Point mutations in a minibinder against the toxin Doc

The target, toxin Doc: MAVEYIEPEQALALITKLGLHVRDEGLLFSALARPPAGMFGVDAYPSFEEKAAALISSLAQNHALFDGNKRISLYLTFIFIELNGFTVTFTNDEAFDLVLAVAQSRMDLTEIAQTIAAHIR

The starting 71-residue minibinder: SEKERKAAAFYNYLMYVTRKFAAFLRAYLARERALIAAGKSDEEIDAALSEMLENSPEDPPAEIPEDLSDD

The predicted pose of the binder on its target:
Amino acid sequence: MAVEYIEPEQALALITKLGLHVRDEGLLFSALARPPAGMFGVDAYPSFEEKAAALISSLAQNHALFDGNKRISLYLTFIFIELNGFTVTFTNDEAFDLVLAVAQSRMDLTEIAQTIAAHIR
Amino acid sequence: SEKERKAAAFYNYLMYVTRKFAAFLRAYLARERALIAAGKSDEEIDAALSEMLENSPEDPPAEIPEDLSDD
């Protein structure tokens, strides 16, 4: 019932296994901290889809890795979705279109969340 | 095309890793909860979870779609 979040050491383990290299751990950990973010018991991203949108946008845009920021944003976001009991239903083209648009800042948070909601079950 | 082939190979691997790592993390979190319920110290919990992370999954494909390279 409660949302499960990816922890820093879990993300670092995956990044290492993928052969990627962290440039700025602070930016990586900041991105991982966005989904659970909130103040005074109020979530900054109340819906699951908004939490996933905050995650993919932060990872794709903040340049925490030397290379592979778009790739890690897809890996960690899809893992976050399936960790929480959903099934990712994006096709290849839909996933690529999403991450490219997000990395280029062509979508706001609401648009990203709506797209994620349409491609999970 | 070559672009389509690379994209498909990456996406197949992405979905493979997604399924395996999500299953791994569910087991990791279940183990953490069990250790907490058993009254283990933070150090004992960290040690057990660190061992699980050392055994996690496979190498990525050599070919990366150019669209997913950083610029």

The site was largely helical, with a hydrophobic patch formed by Doc's Leu14, Leu74, Tyr75, Phe78 and Ile79. The binder laid its first helix across this patch, while its second helix and the following loop reached Doc's Glu9, Lys17, Arg71 and Phe96. All structures and outcomes here were computed rather than measured, so every effect on binding is a prediction.

1. Mutating binder leucine 29 to alanine was predicted to be neutral. The leucine, in the first helix, had rested against Doc's Glu4, which alanine hardly reached, suggesting that this contact mattered little. The starting design remained the running best.

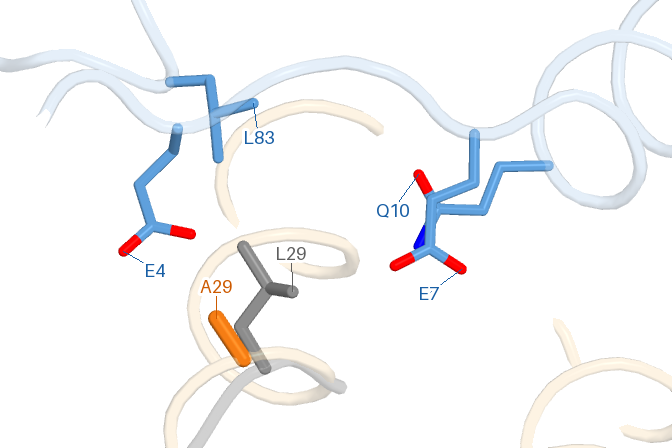
Leucine 29 to alanine near Doc's Glu4, Glu7, Gln10 and Leu83, with the old side chain gray, the new one orange and target residues blue. The close-ups each come from a single predicted structure, whose polar contacts are dashed; the text counts only contacts that most of the models share.

2. Tyrosine 13 to histidine, in the first helix, was predicted to improve binding and was carried forward. Both rings lay against Doc's Tyr75, but histidine also formed a hydrogen bond to it. Elsewhere, binder Glu58 gained a salt bridge to Doc's Lys17, binder Tyr11 exchanged Doc's Ala95 for Phe90, and binder Ser69 lost its backbone hydrogen bond to Doc's Lys70. The smaller ring plausibly suited this spot by offering a polar partner while preserving the packing.

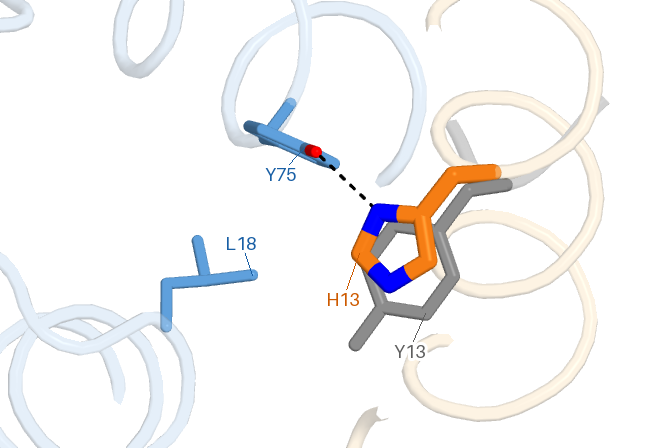
Tyrosine 13 to histidine, with Doc's Leu18 and Tyr75.

3. Leucine 29 to tyrosine scored level with the running best and was not kept. Tyrosine retained the contact with Doc's Glu4, reached its Leu83, and hydrogen-bonded to its Gln10 and the backbone of its Tyr5. Since neither trimming nor extending this side chain mattered, the position appeared permissive.

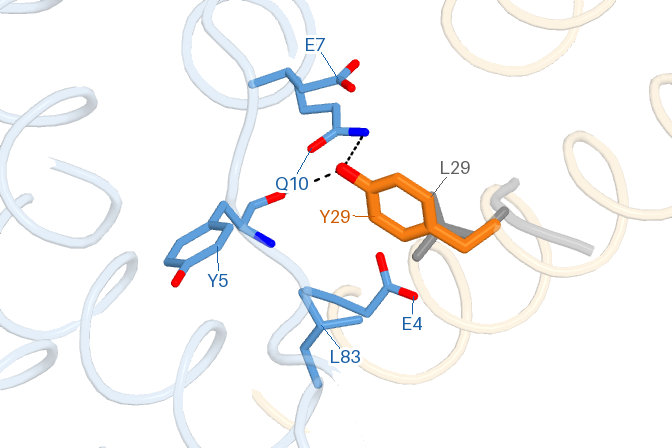
Leucine 29 to tyrosine, with Doc's Glu4, Tyr5, Gln10 and Leu83.

4. Binder leucine 14 to proline brought a large predicted loss and was discarded. Leucine had nestled among Doc's Leu74, Tyr75 and Phe78, whereas proline met only Tyr75. Binder Ala7 and Phe10 also lost touch with Doc's Phe96. Proline lacks the amide hydrogen that a helix needs, so it probably disturbed the first helix as well as removing hydrophobic packing.

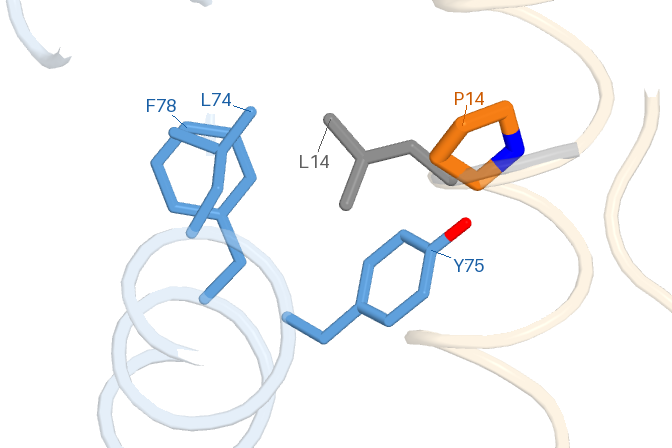
Leucine 14 to proline, with Doc's Leu74, Tyr75 and Phe78.

5. Alanine 8 to methionine was expected neither to help nor to hurt, and alanine stayed. The longer side chain, early in the first helix, settled against Doc's Asn92, which alanine had only grazed. Doc's Phe96 meanwhile gained contact with binder Asp67 but lost binder Ala7 and Phe10, so the changes may have offset one another.

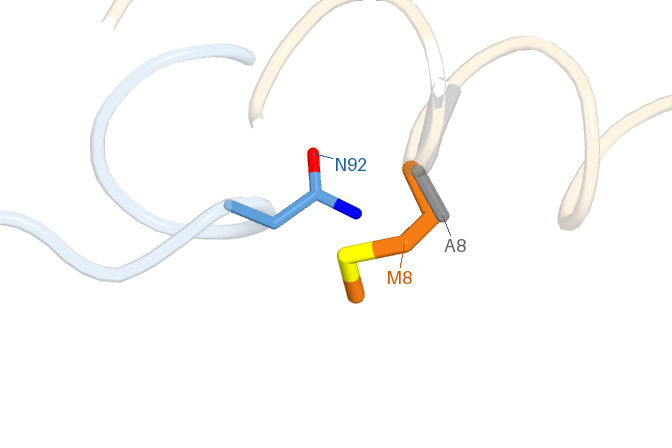
Alanine 8 to methionine, beside Doc's Asn92.

6. Alanine 7 to arginine made no appreciable predicted difference and was set aside. Either residue at this first-helix position leaned on Doc's Phe96. Arginine formed no salt bridge, so its added length and charge apparently went unused.

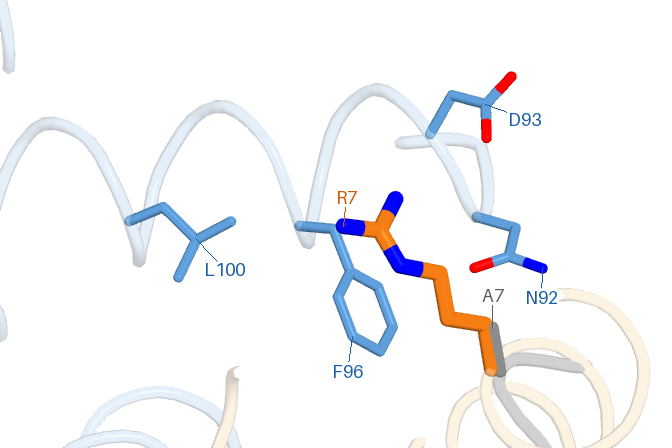
Alanine 7 to arginine, with Doc's Asn92, Asp93, Phe96 and Leu100.

7. Tyrosine 28 to proline was predicted to be strongly deleterious and was dropped. Tyrosine had lain against Doc's Gln10, while proline made no lasting contact with the target. Binder Leu53, in the second helix, also lost Doc's Glu9. Distortion of the first helix by proline seemed a likelier cause than the missing ring alone.

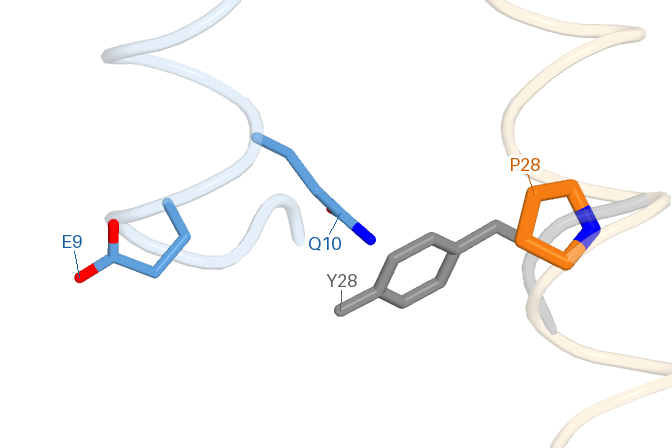
Tyrosine 28 to proline, with Doc's Glu9 and Gln10.

8. Serine 69 to asparagine, in the binder's terminal loop, was predicted to be neutral and was not adopted. Serine had only brushed Doc's Asp67 and Arg71, and asparagine made a hydrogen bond to Doc's Lys70. That bond came from the binder's backbone, which may explain why the new side chain added little.

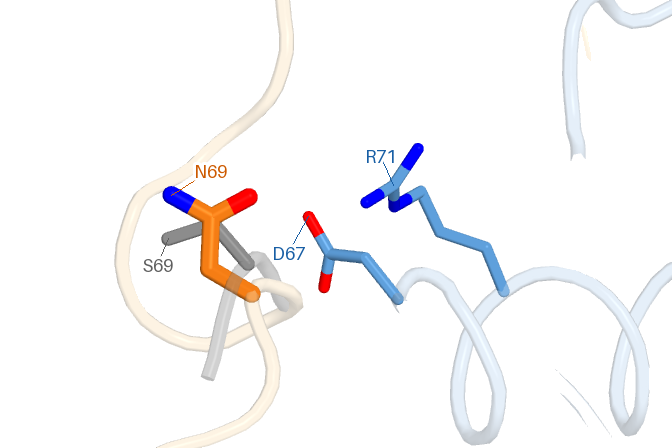
Serine 69 to asparagine, with Doc's Asp67 and Arg71.

9. Phenylalanine 21 to glutamine scored below the running best, so phenylalanine stayed. Both residues reached from the first helix to Doc's Leu14 and Ile79, although binder Leu53 lost Doc's Ala13 in the variant. The direct partners were unchanged, but a polar amide was probably a poorer match for these aliphatic side chains than an aromatic ring.

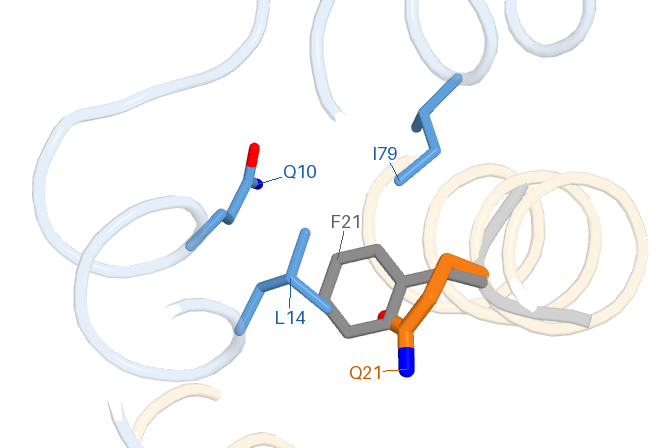
Phenylalanine 21 to glutamine, with Doc's Gln10, Leu14 and Ile79.

10. Aspartate 71 to alanine left predicted binding about the same and was not retained. The binder's terminal aspartate had hydrogen-bonded to the backbone of Doc's Gly68, Asn69 and Lys70 and formed a salt bridge with that lysine. Alanine held no stable contact. Relief of repulsion from Doc's nearby Asp67 may have compensated, or bonds at a mobile chain end may have been worth little.

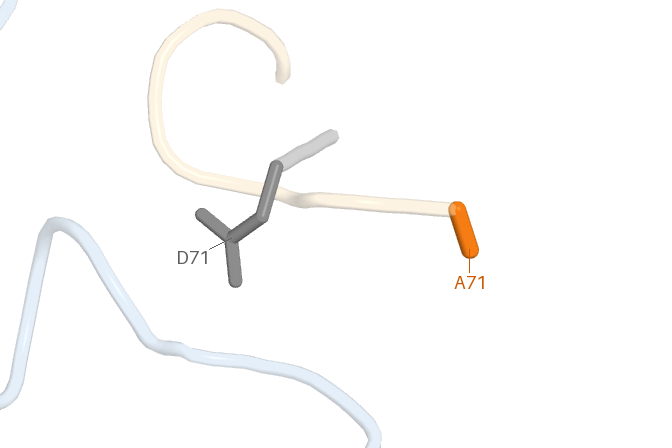
Aspartate 71 to alanine, with the old binder laid onto the new pose and no target residue near enough to draw.

11. Aspartate 59 to phenylalanine gave a predicted gain, and this variant became the running best. The loop aspartate had scarcely met Doc's Leu14, Lys17 and Leu18, whereas phenylalanine rested on Lys17. Binder Ser56 also gained a hydrogen bond to that lysine, and binder Val17 reached Doc's Leu18. Lysine has a long hydrocarbon stem, and covering it with a ring plausibly served better than leaving a loosely engaged charge nearby.

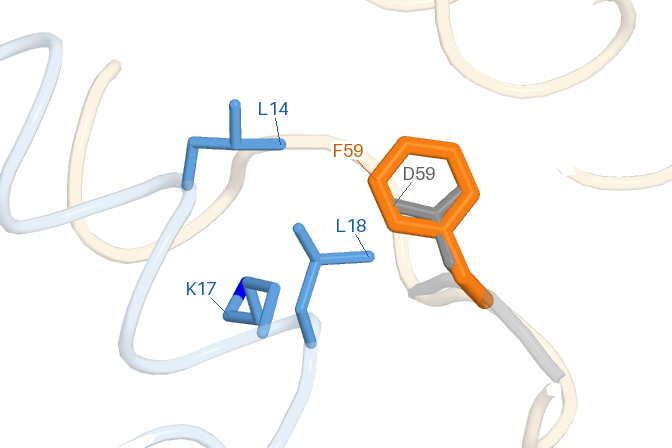
Aspartate 59 to phenylalanine, with Doc's Leu14, Lys17 and Leu18.

12. Binder aspartate 67 to isoleucine was predicted to be neutral and was left out. Isoleucine kept this loop position's contact with Doc's Leu100 and added Doc's Phe96. The chemistry looked better matched, and the contacts did not explain the lack of a gain.

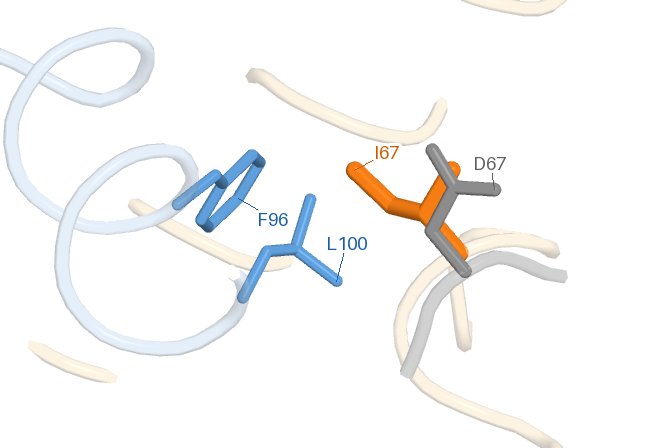
Aspartate 67 to isoleucine, with Doc's Phe96 and Leu100.

13. Tyrosine 28 to leucine scored about the same as the running best, which kept its tyrosine. Leucine, a good helix former, gave up most of the contact with Doc's Gln10 at no evident cost. This supported the inference that proline's predicted harm here arose in the backbone.

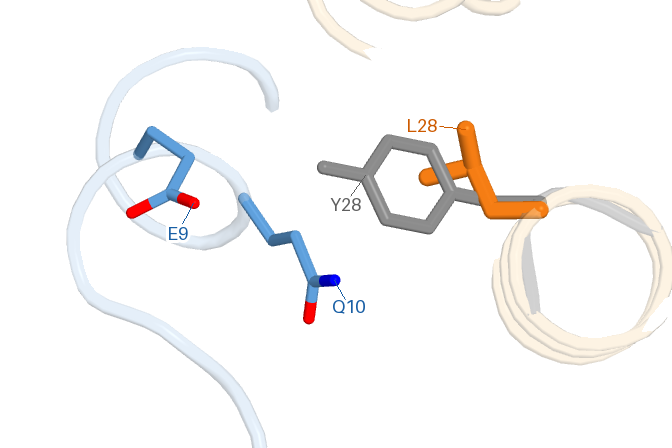
Tyrosine 28 to leucine, with Doc's Glu9 and Gln10.

14. Glutamate 54 to phenylalanine, in the second helix, produced neither a predicted gain nor a loss and was not kept. Both residues hydrogen-bonded to Doc's Lys17 through their own backbone, so the side chain seemed to have little role at the interface.

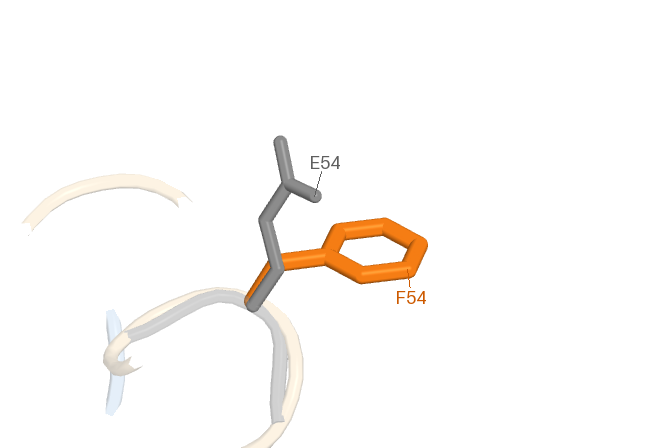
Glutamate 54 to phenylalanine, with no target residue near enough to draw.

15. Arginine 26 to lysine was expected to leave binding unchanged, and arginine stayed. Lysine preserved the hydrogen bond from the first helix to the backbone of Doc's Glu82 and added contact with Doc's Leu83. One long, positive hydrogen-bond donor apparently stood in for the other.

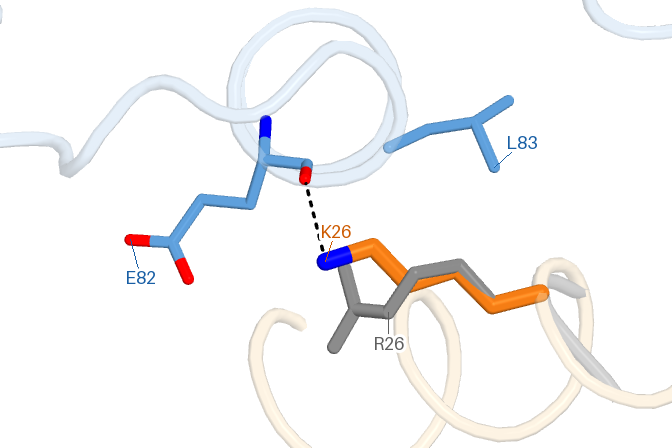
Arginine 26 to lysine, with Doc's Glu82 and Leu83.

16. Phenylalanine 21 to aspartate was predicted to impair binding severely and was discarded. Aspartate still touched Doc's Leu14 and Ile79 and gained a hydrogen bond to Doc's Tyr75. However, binder Phe10 and His13 both lost that tyrosine, including the histidine's hydrogen bond. As with glutamine, polarity seemed ill suited here, and burying a charge while disrupting neighboring contacts probably deepened the loss.

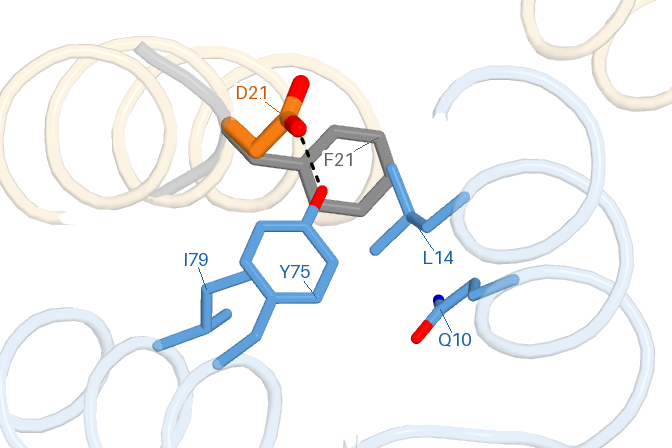
Phenylalanine 21 to aspartate, with Doc's Gln10, Leu14, Tyr75 and Ile79.

17. Arginine 26 to tyrosine was predicted to be neutral and was not carried forward. Tyrosine kept the hydrogen bond to Doc's backbone at Glu82, added others at Leu83 and Gly85, and lay against Doc's Leu83. Positive charge thus seemed dispensable, and the extra bonds may merely have replaced bonds to water.

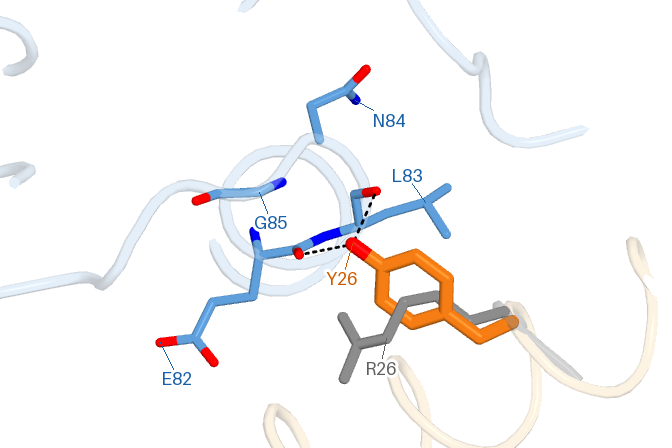
Arginine 26 to tyrosine, with Doc's Glu82, Leu83, Asn84 and Gly85.

The best design overall was variant 11, which combined tyrosine 13 to histidine with aspartate 59 to phenylalanine. It scored far above the start, and its interface was predicted with confidence.

Its sequence: SEKERKAAAFYNHLMYVTRKFAAFLRAYLARERALIAAGKSDEEIDAALSEMLENSPEFPPAEIPEDLSDD

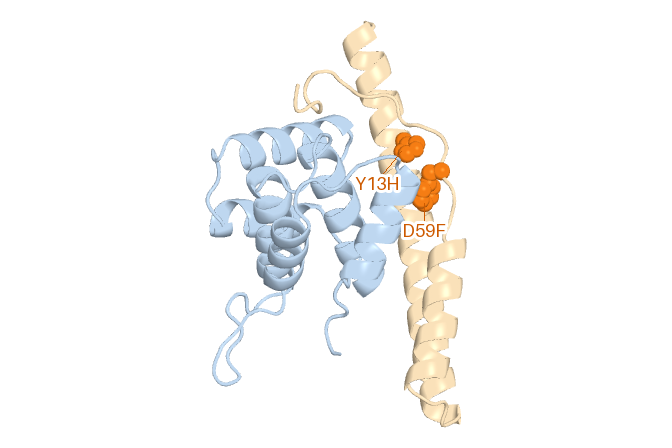
The final complex, with Doc pale blue, the binder pale orange and the side chains that differ from the start as orange spheres.

The predictions favored an intact first helix presenting hydrophobic side chains to Doc: leucine at binder position 14 for Doc's Leu74, Tyr75 and Phe78, and phenylalanine at 21 for Doc's Leu14 and Ile79. Binder Phe10, Tyr11, Met15 and Thr18 also lined this face but were not varied. The predicted gains came from a compact, hydrogen-bonding ring at position 13 beside Doc's Tyr75 and an aromatic ring at 59 against Doc's Lys17. Binder positions 7, 8, 26, 29, 54, 67, 69 and 71 tolerated the mutations tried, and extra contacts there brought no predicted benefit. The predictions argued against proline within the first helix and against a polar or charged side chain at position 21, even one that added a hydrogen bond.